How can a nanobody grip a surface that mixes oily and aromatic side chains with acidic groups and exposed backbone? This site on a YqcC family protein from Gammaproteobacteria poses that problem: burying nonpolar surface is favorable, but polar groups that give up water need new partners. Nothing here is measured, as both structures and outcomes come from computational prediction.

Target: MMREQQVQERLLAIETQLKTAGLWQAVAPNSEAFASTEPFCVDTMTPLQWLQWVFLPRMQALLDAGAALPVSLAIAPYYEVWLEGEIPERAQLLHCLNALDQLFESPN

Starting nanobody: QVQLVESGGGLVQAGGSLRLSCAASGFALSDYFMAWYRQAPGKEREWVAAISSDGGLIKYADSVKGRFTISRDNAKNTVYLQMNSLKPEDTAVYYCYVAGFEGYWGQGTQVTVSA

Modelled complex:
């Protein structure tokens, strides 16, 4: 299977899981939130906001354009550590994020 | 090229201390969340300690709270894990990890705590 197809499947799994668990948001963050220069927009967005409104669209845009995917990707640990509160189906969401990260693991 | 290199592991008696270092080359650690993970034989890799890019947010796994301290030295492009009051159950390979779009794992350093 082409890596791009596998990445597409993982992005769909993440989106589907967010929707199934009731975590998919209808309202985007304010435009100022997107101007953040911090990793994960940690100063202006929650972990779930960054996932839905920055990460998923950015990855999808790369796939749609046939552009190069990141050489290395590792976002699941951020969610494992900082996704706070009672999150419906938290373990399944983390599983989906880890499954995506695994496609980008360095062989060495 | 981008690299994360752990060092400072070794053999220590229970109750002892070690300080792990994770040195980055090819990028600035100040732009990333950093975490230390560990993996004991036959177990899944688990997070131990994490620090935000500016050092303002720090978290520890319950199993190490009060014993381990994560810190960063941006001038040396290095993150540290000070491990005190070590127990045999802390025996594992310890990995540093950079979270993000350009996320990376280090190669790991072995910590062995003898009874």
């Amino acid at each position: 299977m082409m890596r791009e197809q596998q990445v597409q499947e993982r992005l769909l799994a993440i989106e589907t899981q967010l929707k199934t668990a009731g975590l998919w948001q209808a309202v985007a963050p304010n435009s100022e939130a997107f101007a953040s220069t911090e990793p994960f927009c940690v100063d202006t967005m929650t972990p779930l906001q960054w996932l839905q409104w920055v990460f998923l669209p950015r990855m999808q845009a790369l796939l749609d354009a046939g552009a190069a995917l990141p050489v290395s990707l590792a976002i699941a640990p951020y969610y494992e550590v900082w996704l706070e509160g009672e999150i419906p189906e938290r373990a399944q969401l983390l599983h989906c994020l880890n499954a995506l990260d695994q496609l980008f693991e360095s062989p060495n | 090229q981008v690299q994360l290199v752990e060092s400072g592991g070794g053999l220590v008696q229970a109750g002892g201390s070690l300080r792990l270092s994770c040195a980055a080359s090819g990028f600035a650690l100040s732009d990333y969340f950093m975490a230390w993970y560990r993996q004991a034989p036959g177990k899944e890799r688990e997070w131990v300690a994490a620090i935000s890019s500016d050092g303002g947010l720090i978290k520890y796994a319950d199993s190490v709270k009060g014993r381990f301290t994560i810190s960063r030295d941006n001038a040396k492009n290095t993150v540290y894990l000070q491990m005190n009051s070590l127990k045999p159950e802390d025996t594992a390979v310890y990995y540093c990890y950079v979270a993000g779009f350009e996320g990376y794992w280090g190669q790991g350093t072995q910590v062995t705590v003898s009874a």

Numbering is sequential along each chain, not an antibody scheme. Residues belong to the binder unless marked as the target's.

## Step 1

Problem: Ala99 rests on target Phe40, and Phe101, also in CDR3, sits against target Phe55, Arg58, Met59, Leu62, Pro70 and Leu73. Ser30 and Gly56 make no steady contact. What does Ser30→Gly + Gly56→Ala + Ala99→Pro + Phe101→Trp do?

Solution: The set is expected to reduce affinity. No reliable binding geometry emerges, and no single edit can be blamed.

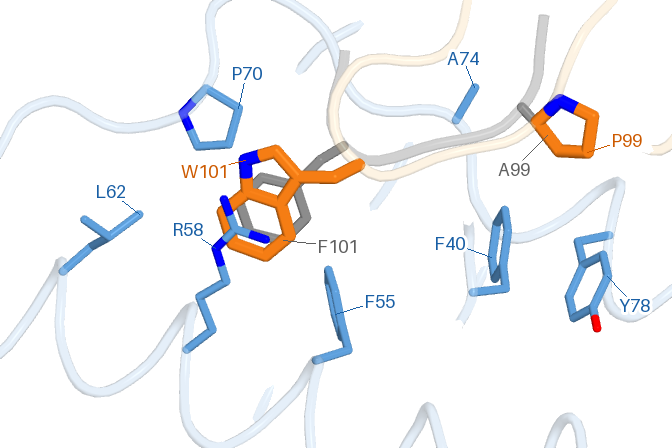
Phe101→Trp and Ala99→Pro near target Phe40, Phe55 and Arg58, with old side chains gray, new ones orange and target residues blue. Here and below, any dashes link polar atoms that lie close in one sampled model; the text follows the consensus of the predictions, so the two can differ.

## Step 2

Problem: In CDR2, Ser53 hydrogen-bonds to target Glu38 and touches target Pro39. In CDR3, Tyr97 lies against target Ala74 and Pro77, hydrogen-bonding to the former's backbone. How does Ser53→Trp + Tyr97→Phe fare?

Solution: Reduced affinity is expected. The binder's placement becomes uncertain, perhaps through the missing tyrosine hydroxyl or the bulky tryptophan.

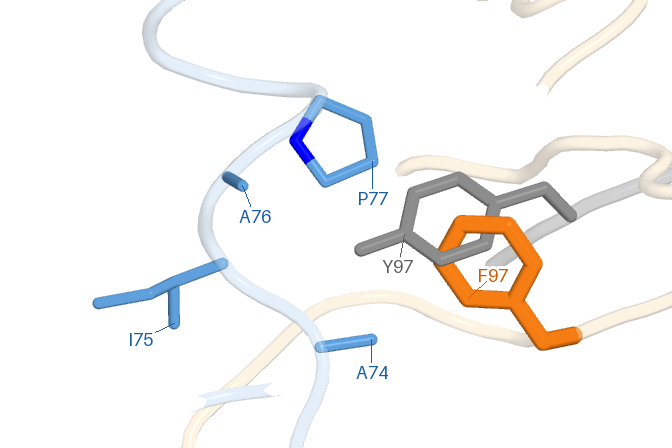
Tyr97→Phe beside target Ala74 and Pro77.

## Step 3

Problem: Leu57 in CDR2 touches target Trp82, and Tyr104 in CDR3 touches target Ser72. What if they change alongside Tyr97 and Phe101, in Leu57→Pro + Tyr97→Trp + Phe101→Tyr + Tyr104→Asn?

Solution: This is expected to reduce affinity. With four contact residues altered and no dependable structure, the cause stays open.

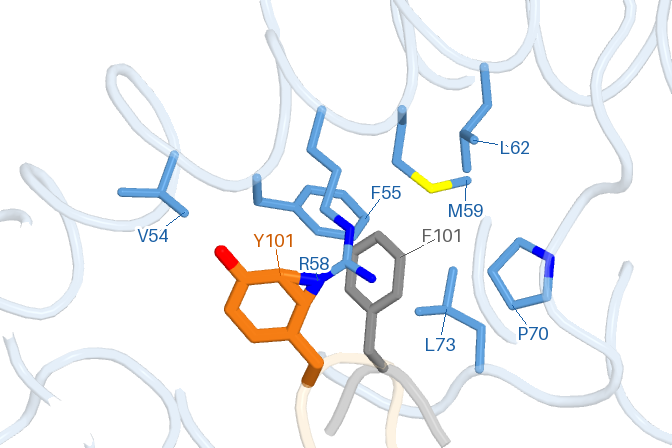
Phe101→Tyr among target Phe55, Arg58, Met59 and Leu62.

## Step 4

Problem: Phe101 occupies the largely nonpolar patch around target Phe55. What does Phe101→Trp do alone?

Solution: Predicted affinity is about unchanged, so the start remains the running best. Tryptophan keeps target Phe55, Arg58, Met59 and Pro70 but loses target Leu62 and Leu73, while Gly100 loses its backbone hydrogen bond to target Ala74. The patch apparently tolerates a larger ring without rewarding it.

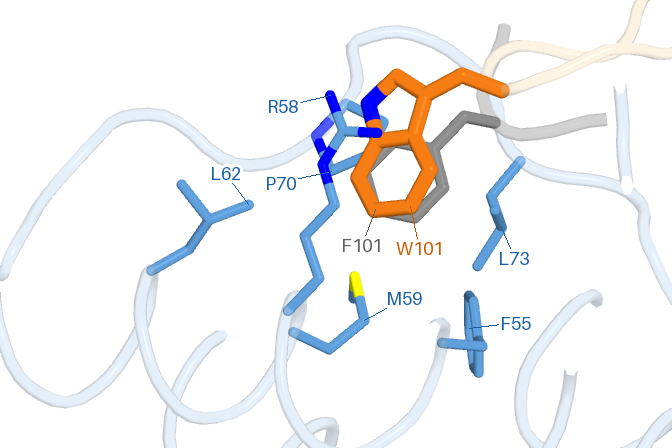
Phe101→Trp among target Phe55, Arg58, Met59 and Pro70.

## Step 5

Problem: Ser52 in CDR2 has no steady partner, while Tyr97 bonds to the backbone of target Ala74. What follows from Ser52→Trp + Tyr97→His?

Solution: The pair is expected to reduce affinity. The complex is too uncertain to read, but histidine may be too short for that bond, or tryptophan too large for its spot.

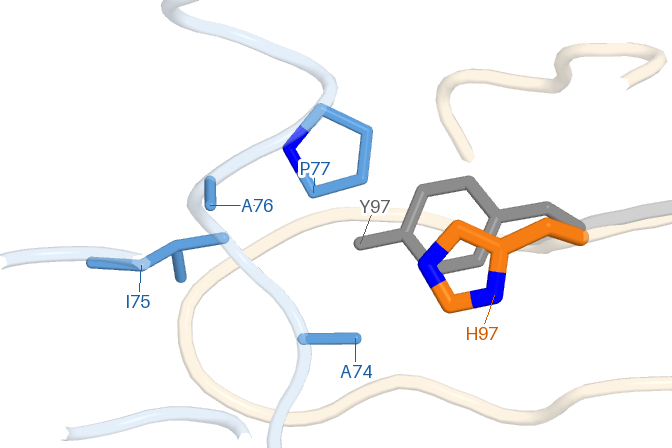
Tyr97→His, laid onto the earlier design's pose, near target Ala74 and Pro77.

## Step 6

Problem: Lys59 in CDR2 lies along target Val81 and Trp82 and hydrogen-bonds to that valine's backbone. What is the effect of Lys59→Met?

Solution: It is expected to reduce affinity, and no clear binding mode remains. Methionine has a similar length but no charged amino group, suggesting that lysine's polar tip matters.

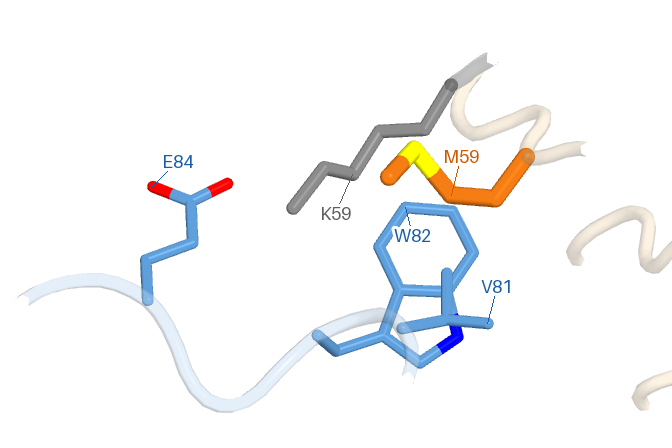
Lys59→Met near target Val81, Trp82 and Glu84.

## Step 7

Problem: Asp54 in CDR2 makes no lasting contact, and Ala99 touches target Phe40. How does Asp54→Asn + Ala99→Gly compare?

Solution: The pair is expected to enhance affinity and enters the running best. Asn54 meets target Glu38, Gly99 only grazes target Pro39 and Phe40, and framework Trp105 reaches target Pro77, although Gly100 loses its bond to target Ala74. Removing a negative charge near a glutamate may ease repulsion, and glycine may let CDR3 resettle, but neither edit is tested alone.

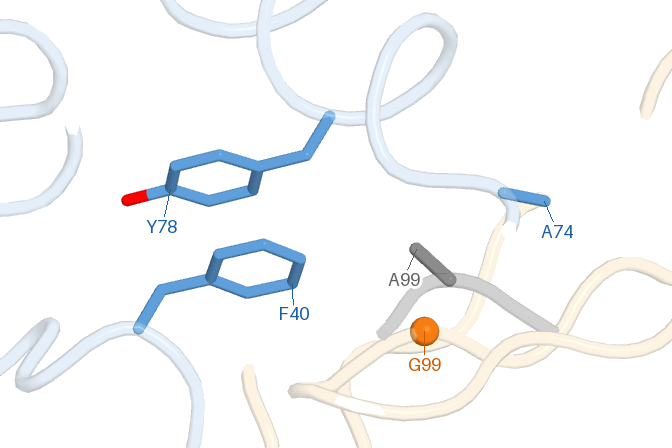
Ala99→Gly near target Phe40, Ala74 and Tyr78.

## Step 8

Problem: Ser53 still bonds to target Glu38 and touches target Pro39. What does Ser53→His do?

Solution: Little change in affinity is expected, and serine stays. Histidine leans on both target residues without the hydrogen bond, so that bond seems replaceable.

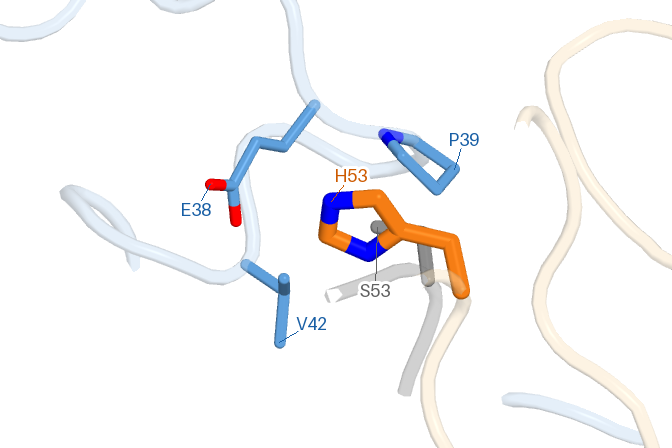
Ser53→His near target Glu38, Pro39 and Val42.

## Step 9

Problem: Lys59 now also forms a salt bridge with target Glu84. Tyr97 holds target Ala74, Glu102 skims target Pro70 to Ser72, and Tyr104 touches target Ser72. What comes of Lys59→Arg + Tyr97→Thr + Glu102→Val + Tyr104→Asp?

Solution: Together they are expected to reduce affinity sharply. No trustworthy arrangement is found; losing two aromatic contacts is one possible cause.

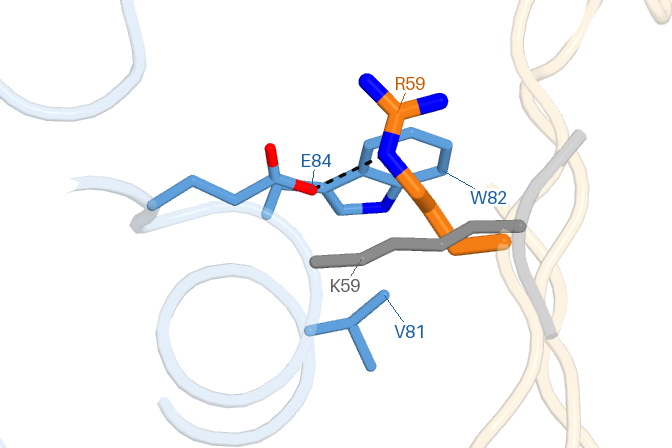
Lys59→Arg near target Val81, Trp82 and Glu84.

## Step 10

Problem: Asp31 in CDR1 just brushes target Pro39. How does Asp31→Trp fare?

Solution: The edit is expected to reduce affinity. Tryptophan only skims target Thr37 and Pro39, and these contacts do not explain the loss.

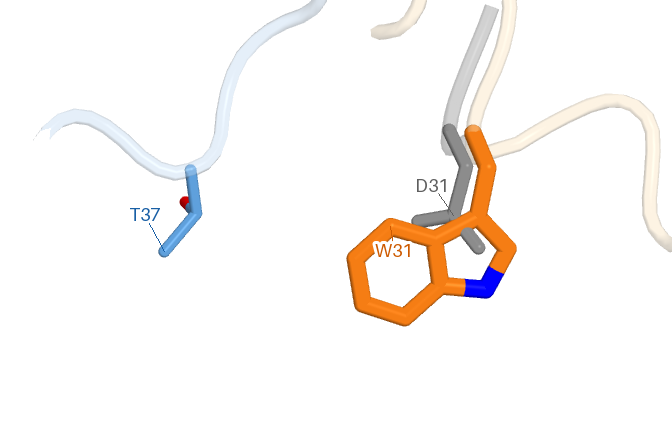
Asp31→Trp beside target Thr37.

## Step 11

Problem: Ser52 now lightly touches target Val42. What happens with Ser52→Asn?

Solution: This edit is expected to enhance affinity greatly and joins the running best. Asn52, the Ser53 backbone and Asn54 all gain hydrogen bonds to target Glu38. Framework Tyr37 picks up target Val81 as Phe33 leaves it, and Trp47 loses target Glu80. The longer amide probably reaches the carboxylate and organizes CDR2 around it.

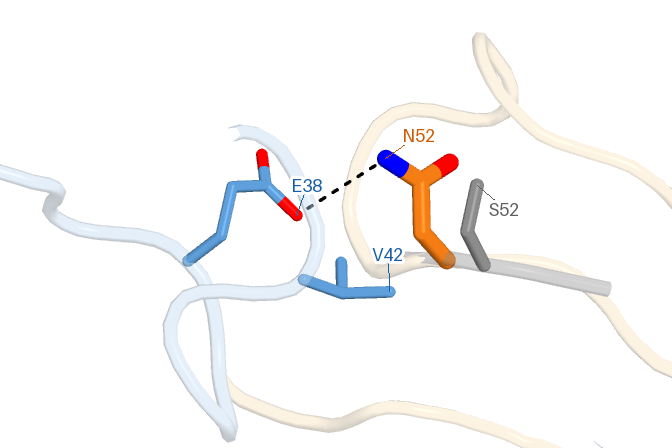
Ser52→Asn near target Glu38 and Val42.

## Step 12

Problem: Met34 in CDR1 has no steady contact with the target. What does Met34→Ala do?

Solution: Reduced affinity is expected. Alanine makes no contact either, yet Tyr37 loses target Val81, Leu57 loses target Trp82, and Lys59 loses its salt bridge. This position usually faces a nanobody's core, so shrinking it may shift the binding face.

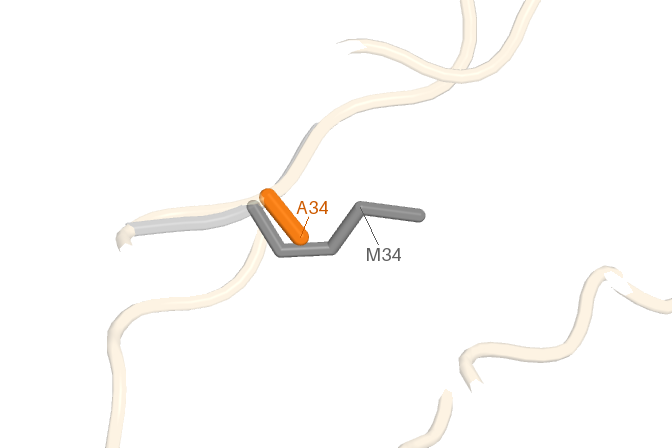
Met34→Ala, with no target residue close enough to draw.

## Step 13

Problem: Asp31 grazes target Pro39, Ala50 target Val81 and Trp82, and Gly100 target Pro39, Phe40, Trp50 and Ile75. Leu57 rests on target Val42 and Trp82. What about Asp31→Ile + Ala50→Lys + Leu57→Ile + Gly100→Tyr?

Solution: The combination is expected to reduce affinity severely. The binder cannot be placed reliably, possibly because large side chains at 50 and 100 crowd the interface.

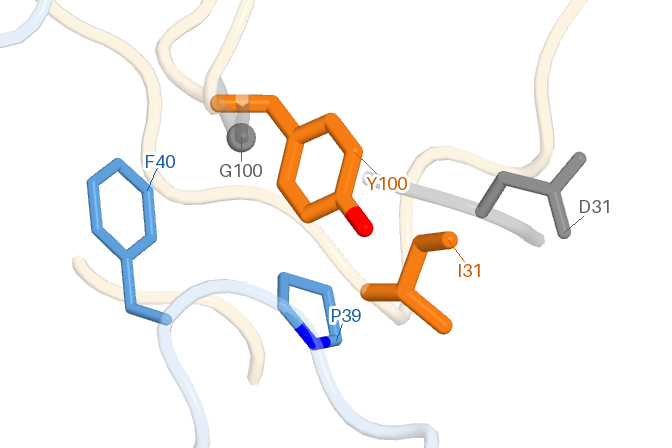
Gly100→Tyr and Asp31→Ile near target Pro39 and Phe40.

## Step 14

Problem: Tyr104 lies against target Ser72. What follows from Tyr104→Phe?

Solution: Expected affinity holds about level, and tyrosine stays. Phenylalanine keeps the contact while Glu102 settles on target Pro70, so the hydroxyl appears dispensable.

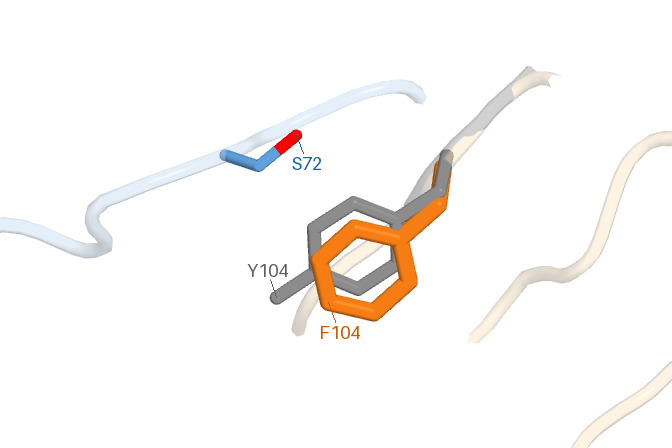
Tyr104→Phe beside target Ser72.

## Step 15

Problem: Ala28 in CDR1 has no steady partner. Ser53 bonds to target Glu38 through both backbone and side chain, and touches target Pro39. How does Ala28→Thr + Ser53→Gly compare?

Solution: Affinity is expected to stay much the same, and the running best stands. Thr28 makes no contact, and Gly53 keeps only the backbone bond. New contacts may compensate: Asn54 adds a backbone bond to target Glu38, and Phe33 reaches target Pro39 and Val81.

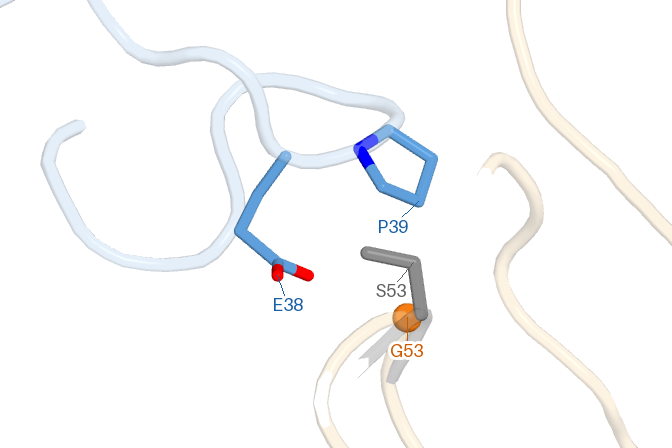
Ser53→Gly near target Glu38 and Pro39.

## Step 16

Problem: Phe101 sits against target Phe55, Arg58, Met59, Leu62 and Pro70. What does Phe101→Ile do?

Solution: It is expected to reduce affinity greatly. Isoleucine trades that whole patch for target Trp50, while Tyr37 and Ser53 each lose a hydrogen bond. Since tryptophan is tolerated, the patch seems to need a ring's breadth and reach as well as hydrophobicity.

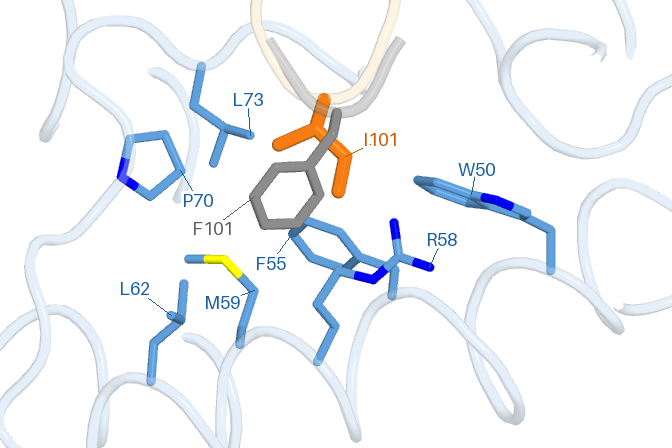
Phe101→Ile among target Trp50, Phe55, Met59 and Leu62.

## Step 17

Problem: Ala28, Met34 and Gly56 lack steady contacts, while Ser53 engages target Glu38 and Pro39. What comes of Ala28→Thr + Met34→Ala + Ser53→Gly + Gly56→Arg?

Solution: The set is expected to enhance affinity and is carried forward. Gly53 keeps the backbone bond to target Glu38, and the other three make no steady contact. Phe33 gains target Pro39, Trp47 target Glu80, and Asn52 target Val42. Arg56 might attract this acidic surface from a distance, but it is never tested alone, and the earlier loss with Met34→Ala suggests that context matters.

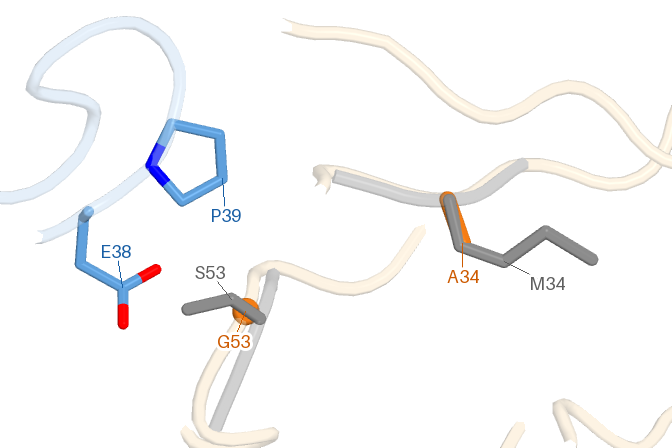
Ser53→Gly and Met34→Ala, with target Glu38 and Pro39.

## What this target wants

Step 17 gives the overall best design: QVQLVESGGGLVQAGGSLRLSCAASGFTLSDYFAAWYRQAPGKEREWVAAINGNGRLIKYADSVKGRFTISRDNAKNTVYLQMNSLKPEDTAVYYCYVGGFEGYWGQGTQVTVSA

It carries Ala28→Thr + Met34→Ala + Ser52→Asn + Ser53→Gly + Asp54→Asn + Gly56→Arg + Ala99→Gly. Together these are expected to enhance affinity greatly over the start, and the interface is modelled with confidence.

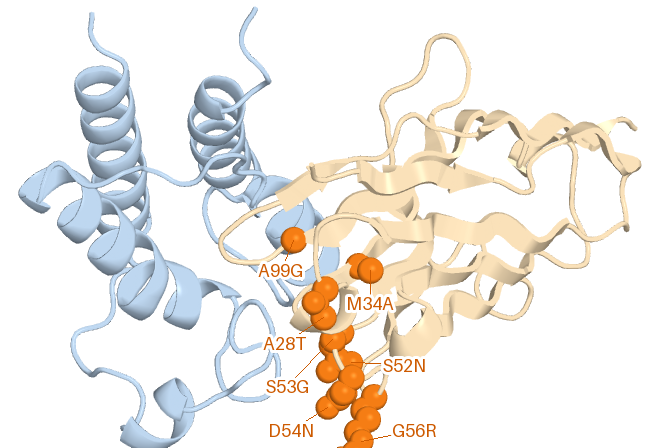
The final complex, with the target pale blue, the binder pale orange and side chains that differ from the start as orange spheres.

The predictions favor neutral hydrogen-bond donors around target Glu38, above all Asn52, supported by Asn54 and the backbone at 53. They favor an aromatic ring at 101 for the patch around target Phe55, and lysine at 59 for target Val81 and Glu84. Phe33, Tyr37, Trp47, Leu57 and Trp105 cover the target's helical stretch from Pro77 to Trp82. Tyrosine at 97 looks worth keeping for its bond to target Ala74, although it is only ever replaced alongside other edits.

Positions 53 and 104 allow some variation. The predictions disfavor isoleucine at 101, methionine at 59, tryptophan at 31 and Met34→Ala on its own, and, less certainly, bulky side chains at 50, 52 and 100.